Biochemist: What surface does this minibinder cover on its target, the transcription termination factor from Ureaplasma?

The target sequence is: MKTQWAKRVKLFQFIYHWLITKKNKPIALKCALVDFDLDLNWINVGEYILDNYEQLTKMIKPLISKDWTFERLSYVEQALLLSAYGEYLVLKTPKKIIIDQTLITTHNYSNNESYKFINAILDQLLN

The starting binder, 63 residues long, is: DEEKERLRRELRRVDRELAPIQRMLQRFKRNGGSYNDGTREFYEKQVDELLAQRIEIKEALAQ

Computed backbone of the complex, before any changes:
């Protein structure tokens, strides 16, 4: 039996892949289902992120810096923030759970600077 | 509203058809390959068709 964290990691991996490949929605959703094995509730989260990418990045940008853009973040950082925010908005997962689980993923896939950065951003973003 | 409820029923149908296909494709990955040359491709084509329907249905529901 797999934990909900493992399912969240699959969403993160799919979003990371999408940011790099920029595949159109039909192809991206097939990858989500077939290559990343997302179940349908997590595919709904991924689809929301794809459809609302511009609006989601607009909400994140002010929390980063006045002179910084979302696109200057690493793709790992972008995927972590988008996946967390998408889950919050679509699945209504409690803020504390999302932050705790996202920081575990950050620890496994990134570094200590990213850890502090992700924590600070999510604490402000998820209200 | 009758049309939106019809679309929601169609969306549920599509999702019911996708789930077993996804499980079958997961089995092919666990077994290290294709069951035979055409079987995996058949299921992947079904995914393409069902996802296209899914996208159309969700676009119609958003109107």
């Amino acid at each position: 039996m797999k934990t909900q964290w493992a399912k969240r990691v699959k969403l993160f991996q799919f979003i990371y892949h999408w940011l790099i490949t920029k595949k159109n929605k039909p192809i991206a959703l097939k990858c989500a289902l077939v290559d990343f094995d997302l179940d349908l509730n997590w595919i709904n989260v991924g689809e929301y992120i794809l459809d609302n990418y511009e609006q989601l990045t607009k909400m994140i940008k002010p929390l980063i810096s006045k002179d910084w853009t979302f696109e200057r973040l690493s793709y790992v950082e972008q995927a972590l923030l988008l996946s967390a925010y998408g889950e919050y908005l679509v699945l209504k997962t409690p803020k504390k759970i999302i932050i705790d689980q996202t920081l575990i993923t950050t620890h496994n896939y990134s570094n200590n600077e990213s850890y502090k950065f992700i924590n600070a951003i999510l604490d402000q973003l998820l209200n | 509203d009758e049309e939106k409820e019809r679309l929601r029923r169609e969306l549920r149908r599509v999702d019911r058809e996708l789930a077993p296909i996804q499980r079958m494709l997961q089995r092919f990955k666990r077994n290290g390959g294709s069951y035979n040359d055409g079987t995996r491709e058949f299921y992947e084509k079904q995914v393409d068709e069902l996802l296209a329907q899914r996208i159309e249905i969700k676009e119609a529901l958003a109107q």

Structural biologist: It covers two helical stretches and the loop between them. The target offers nonpolar P26, L29, L33, V34 and L40, alongside charged K25, K30, D37 and E47 and polar N44. Two binder helices lie against this patch. All structures and binding outcomes here are computed, not measured.

Biochemist: The starting design is our current lead. What happens with L51W and R54L?

Structural biologist: Both sit in the binder's second helix, where L51 rests against target L29 and K30, and R54 hydrogen-bonds to target N44 and forms a salt bridge with E47. Predicted affinity decreases sharply. The model finds no reliable placement, so there are no new contacts to read. Tryptophan may crowd the site, and leucine cannot make arginine's polar bonds, but either edit could be responsible.

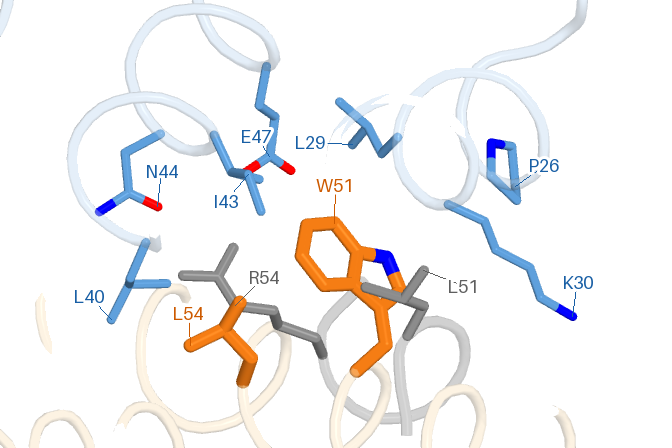
Binder edits L51W and R54L, with old side chains gray, new ones orange, and target residues, including L29, K30, N44 and E47, blue. Each close-up shows one of several predicted models, with close polar atoms joined by dashes; only those that persist from model to model count as bonds in the text.

Biochemist: What about L25S, in the first helix?

Structural biologist: Binder L25 lies against target V34. This edit alone is predicted to weaken binding greatly, leaving the bound arrangement uncertain. Small, polar serine probably cannot cover the valine as leucine does.

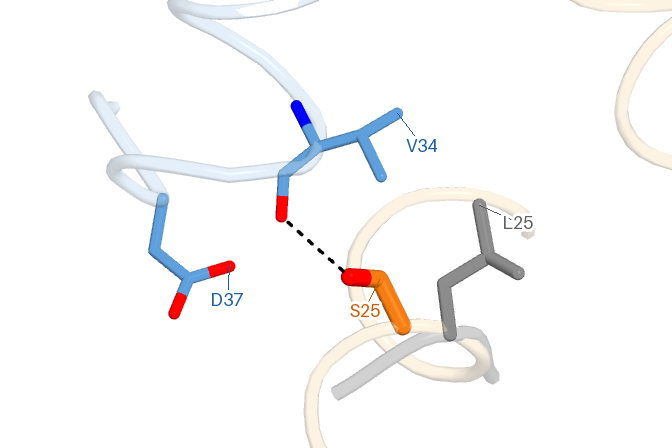
Binder edit L25S beside target V34 and D37.

Biochemist: And Q22K together with R54S?

Structural biologist: Q22, in the binder's first helix, touches target L33 and hydrogen-bonds to the backbone of L33 and L38, while R54 holds target N44 and E47. The variant is far less likely to bind, by the model, and has no dependable pose. Lysine cannot accept hydrogen bonds as glutamine can, and serine lacks arginine's reach, so both helices may lose an anchor.

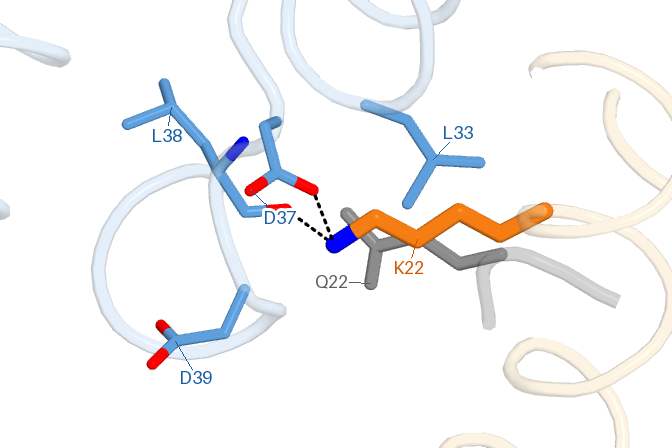
Binder edit Q22K near target L33, D37, L38 and D39.

Biochemist: How does E44D with L51R fare?

Structural biologist: From the second helix, binder E44 touches target K30, and L51 touches target L29 and K30. This is a much poorer predicted binder, with no trustworthy complex. Arginine would bring positive charge to a nonpolar contact beside a lysine, though the shorter aspartate could also contribute.

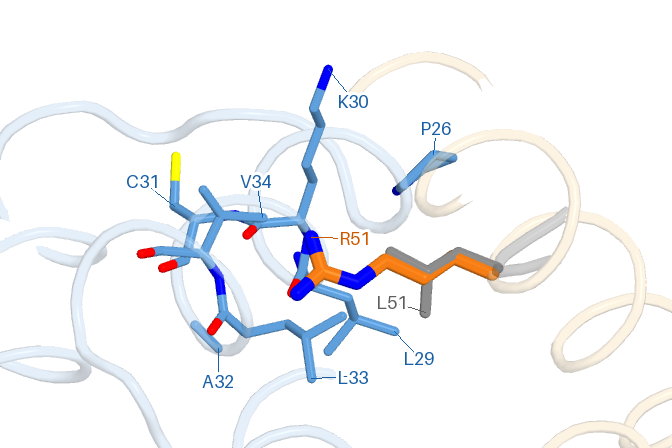
Binder edit L51R, laid onto the earlier design's pose, near target L29, K30 and L33.

Biochemist: Suppose the edits are D15E and R54M.

Structural biologist: D15, in the binder's first helix, leans on target L40, and R54 bonds to target N44 and E47. Predicted binding is reduced. E15 still meets L40, now joined by binder L18, but M54 only grazes target L29. Losing arginine's polar bonds is the likelier cause, although the edits are not separated.

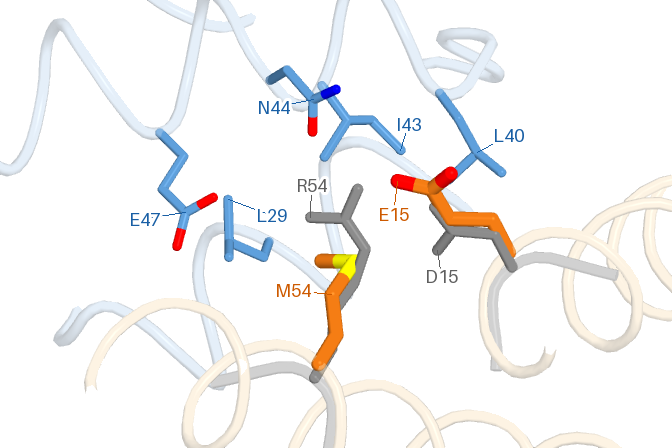
Binder edits R54M and D15E with target L29, L40, N44 and E47.

Biochemist: What does F42R do?

Structural biologist: F42 is in the binder's second helix and has no lasting contact with the target. Predicted affinity increases greatly, and this variant becomes the current lead. R42 makes no lasting contact either, though binder Q26 gains a hydrogen bond to the backbone of target V34. The contacts hardly explain so large a gain; perhaps arginine suits the binder's own fold or surface better.

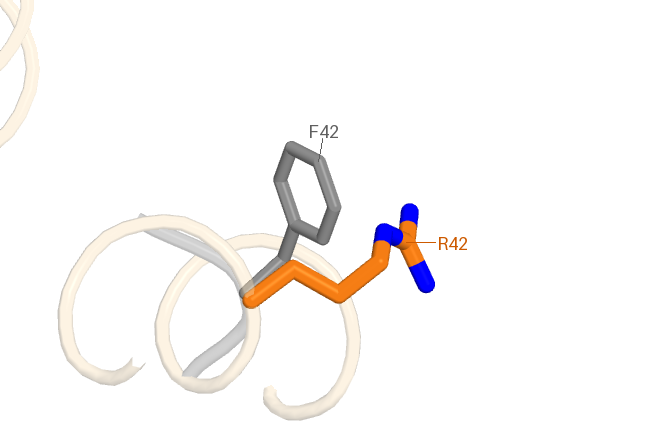
Binder edit F42R, with no target residue close enough to draw.

Biochemist: With R42 carried forward, what about D48Q and R54H?

Structural biologist: D48, in the binder's second helix, forms a salt bridge with target K30, and R54 pairs with target N44 and E47. The edits are predicted to weaken binding. Q48 merely brushes K30, and H54 makes just a hydrogen bond to E47. Elsewhere, binder K29 gains a salt bridge to target D37, while binder Q22 and Q26 lose hydrogen bonds to D37 and V34, respectively. Giving up the charge pairs at 48 and 54 plausibly explains the decline.

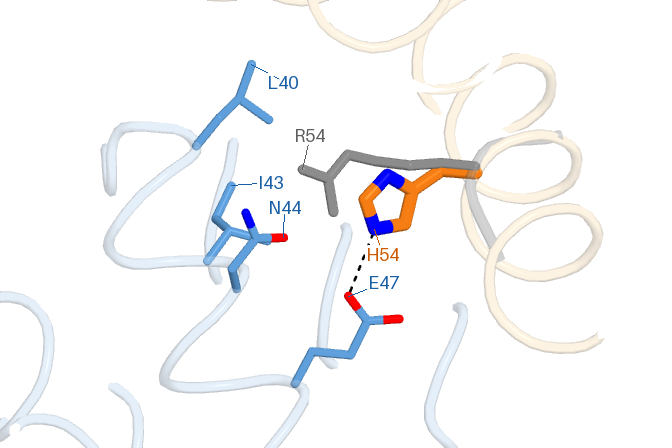
Binder edit R54H near target N44 and E47.

Biochemist: And E44L with L51I?

Structural biologist: In the current lead, binder E44 only skims target K30, and L51 sits against target L29 and K30. Predicted binding is improved, so both edits join the current lead. L44 nestles against target K30 and V34, while I51 keeps the same partners. Binder K29 gains its salt bridge to target D37, and those same Q22 and Q26 hydrogen bonds drop out. Leucine may help by covering valine and the nonpolar stem of lysine, but this variant cannot divide the credit.

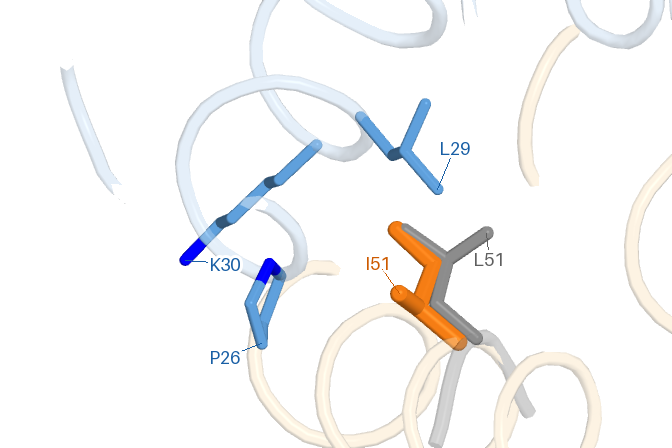
Binder edit L51I beside target P26, L29 and K30.

Biochemist: What comes of I21L and Q26R?

Structural biologist: Both are in the binder's first helix, where I21 has no regular target partner and Q26 touches target D37. Predicted binding is essentially unchanged, and neither edit is kept. L21 stays out of the interface. R26 forms a salt bridge with D37 and binder Q22 gains a hydrogen bond to it, but binder K29 loses its own bridge, suggesting an even trade.

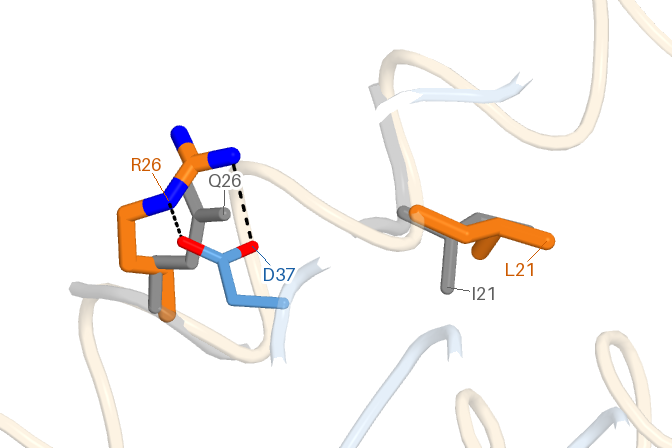
Binder edits Q26R and I21L with target D37.

Biochemist: How about E2T and A52L?

Structural biologist: Neither E2, in the binder's first helix, nor A52, in its second, consistently reaches the target. Predicted affinity stays about level, so the current lead stands. T2 remains uninvolved, while L52 reaches target P26. That contact may be too peripheral to matter.

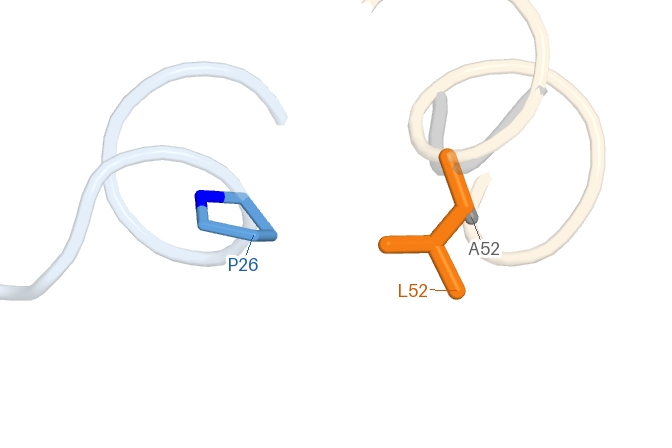
Binder edit A52L beside target P26.

Biochemist: What if tyrosines go in, as R54Y and I55Y?

Structural biologist: Binder R54 bonds to target N44 and E47, and its neighbor I55 fits against target K25, P26 and L29. By the model, this variant is much less likely to bind, and no convincing pose emerges. Tyrosine cannot replace the salt bridge, and the rings may be too bulky here. Which edit matters more is unresolved.

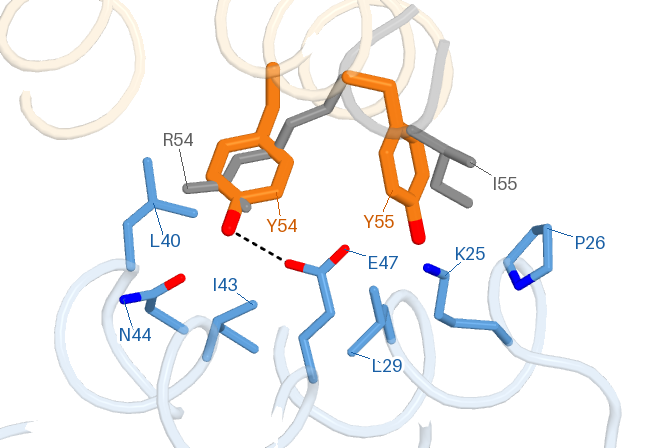
Binder edits I55Y and R54Y near target K25, P26, L29, N44 and E47.

Biochemist: And N36S with A52I?

Structural biologist: N36 is in the binder's loop and, like A52, has no stable target contact. The variant is about as good a predicted binder as the current lead, which stays. S36 finds no partner, while binder I52 and I51 both meet target P26. Again, covering that proline seems to add little.

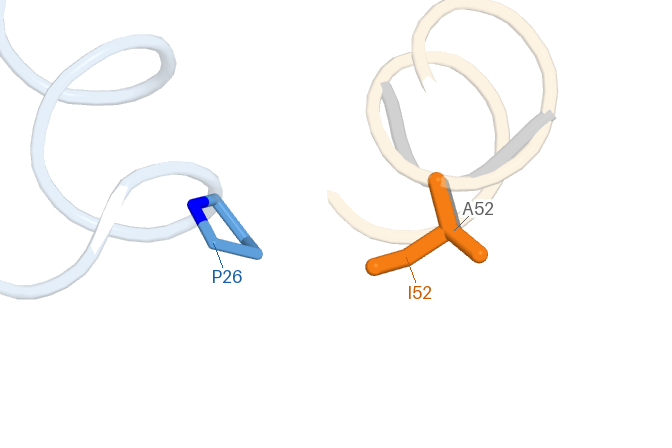
Binder edit A52I next to target P26.

Biochemist: What happens when A52I comes with Q53R?

Structural biologist: Neither A52 nor Q53, adjacent in the binder's second helix, steadily engages the target. Predicted affinity is much the same, and the edits are left behind. I52 and I51 again touch target P26, while R53 makes no steady contact, so its charge probably has nothing to pair with on the target.

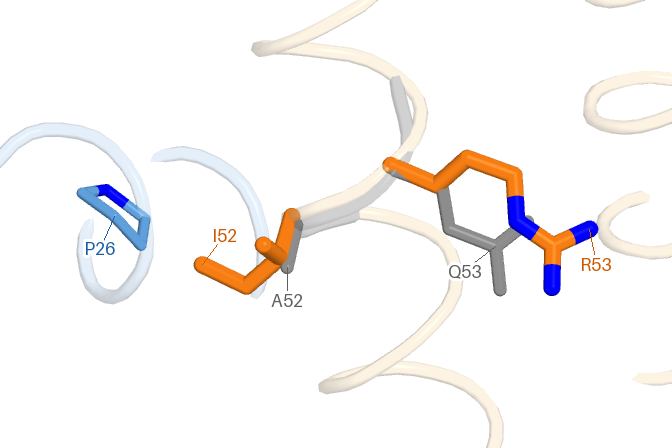
Binder edits A52I and Q53R with target P26.

Biochemist: What does Q26R do alone?

Structural biologist: Binder Q26 rests on target D37. Predicted binding is effectively unchanged, so glutamine stays. As before, R26 takes up a salt bridge to D37, Q22 adds a hydrogen bond, and binder K29 loses its bridge. The two positive side chains appear to compete for one carboxylate.

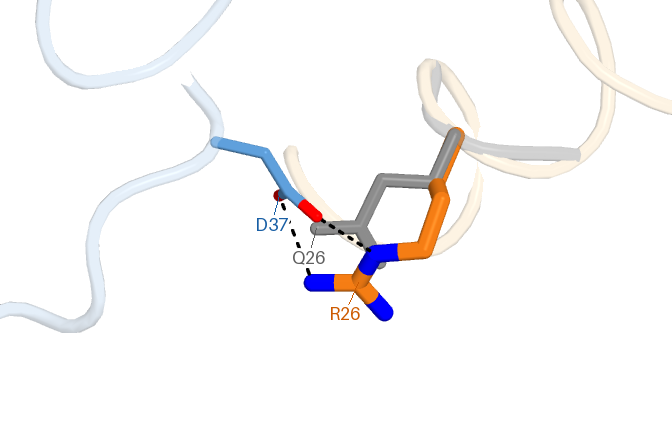
Binder edit Q26R beside target D37.

Biochemist: And Q22V?

Structural biologist: Binder Q22 lies on target L33 and hydrogen-bonds to the backbone of L33 and L38. The variant is a poorer predicted binder. V22 still touches L33, which gains contact with binder L18 and I51 and loses it with V47. Valine's side chain cannot make the backbone hydrogen bonds, and the rearranged packing apparently does not compensate.

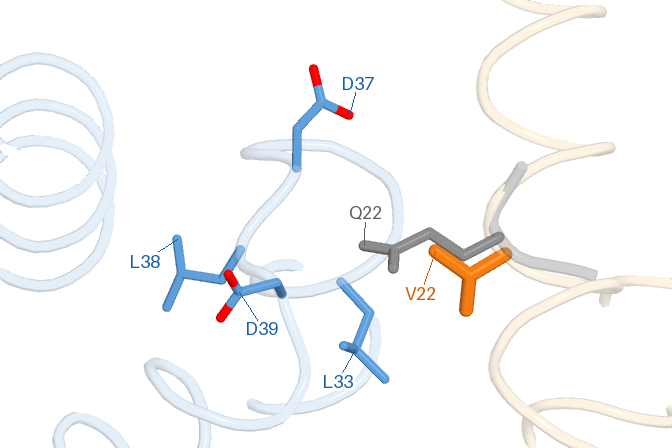
Binder edit Q22V near target L33, D37, L38 and D39.

Biochemist: What about Y35F with I51L?

Structural biologist: Y35, in the binder's loop, has no persistent target contact, and I51 meets target L29 and K30. Predicted affinity holds roughly steady, and the current lead is retained. F35 stays uninvolved, and the restored leucine keeps isoleucine's partners. The two seem interchangeable here, which points to E44L for the earlier gain without strictly isolating it.

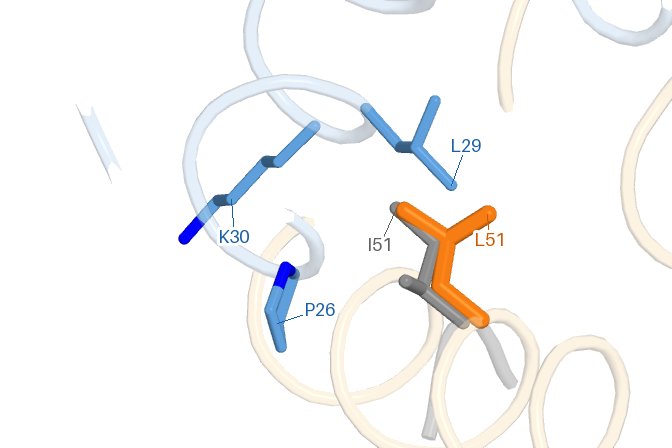
Binder edit I51L beside target P26, L29 and K30.

Biochemist: Which design comes out best overall?

Structural biologist: The one carrying F42R, E44L and L51I. It is a far better predicted binder than the start, and its interface is modelled with confidence.

Its sequence is: DEEKERLRRELRRVDRELAPIQRMLQRFKRNGGSYNDGTRERYLKQVDELIAQRIEIKEALAQ

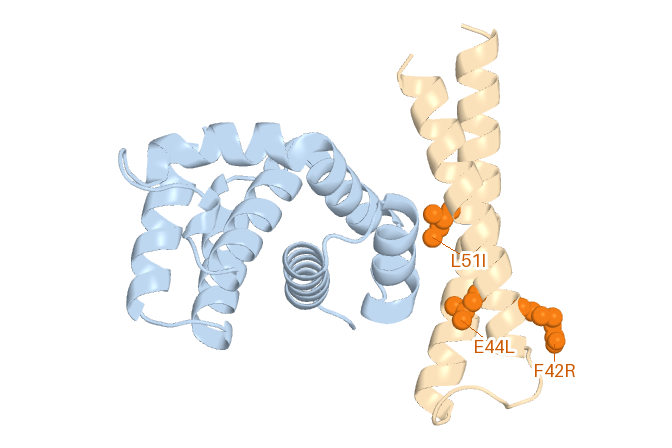
The whole final complex, with the target pale blue, the binder pale orange, and the side chains changed by F42R, E44L and L51I as orange spheres.

Biochemist: So what does this target want from a binder?

Structural biologist: The predictions favor medium-sized nonpolar side chains along the target helix running from K25 to V34. Binder L25 covers V34, L44 covers K30 and V34, V47 meets L33, isoleucine or leucine at 51 meets L29 and K30, and I55 lies over K25, P26 and L29.

Around that strip, they favor polar side chains with the reach and charge to match their partners. Binder Q22 bonds to the target backbone, binder K29 pairs with target D37, binder D48 with target K30, and binder R54 and K58 with target N44 and E47. Away from the interface, arginine is strongly favored over phenylalanine at binder position 42, for unclear reasons.

They argue against serine at binder position 25 and against replacing Q22. Every variant that replaces R54, or puts an aromatic or charged residue at 51 or tyrosine at 55, also has lower predicted affinity, although each carries a second edit. Extra packing on target P26, or a different positive partner for D37, brings no clear predicted benefit.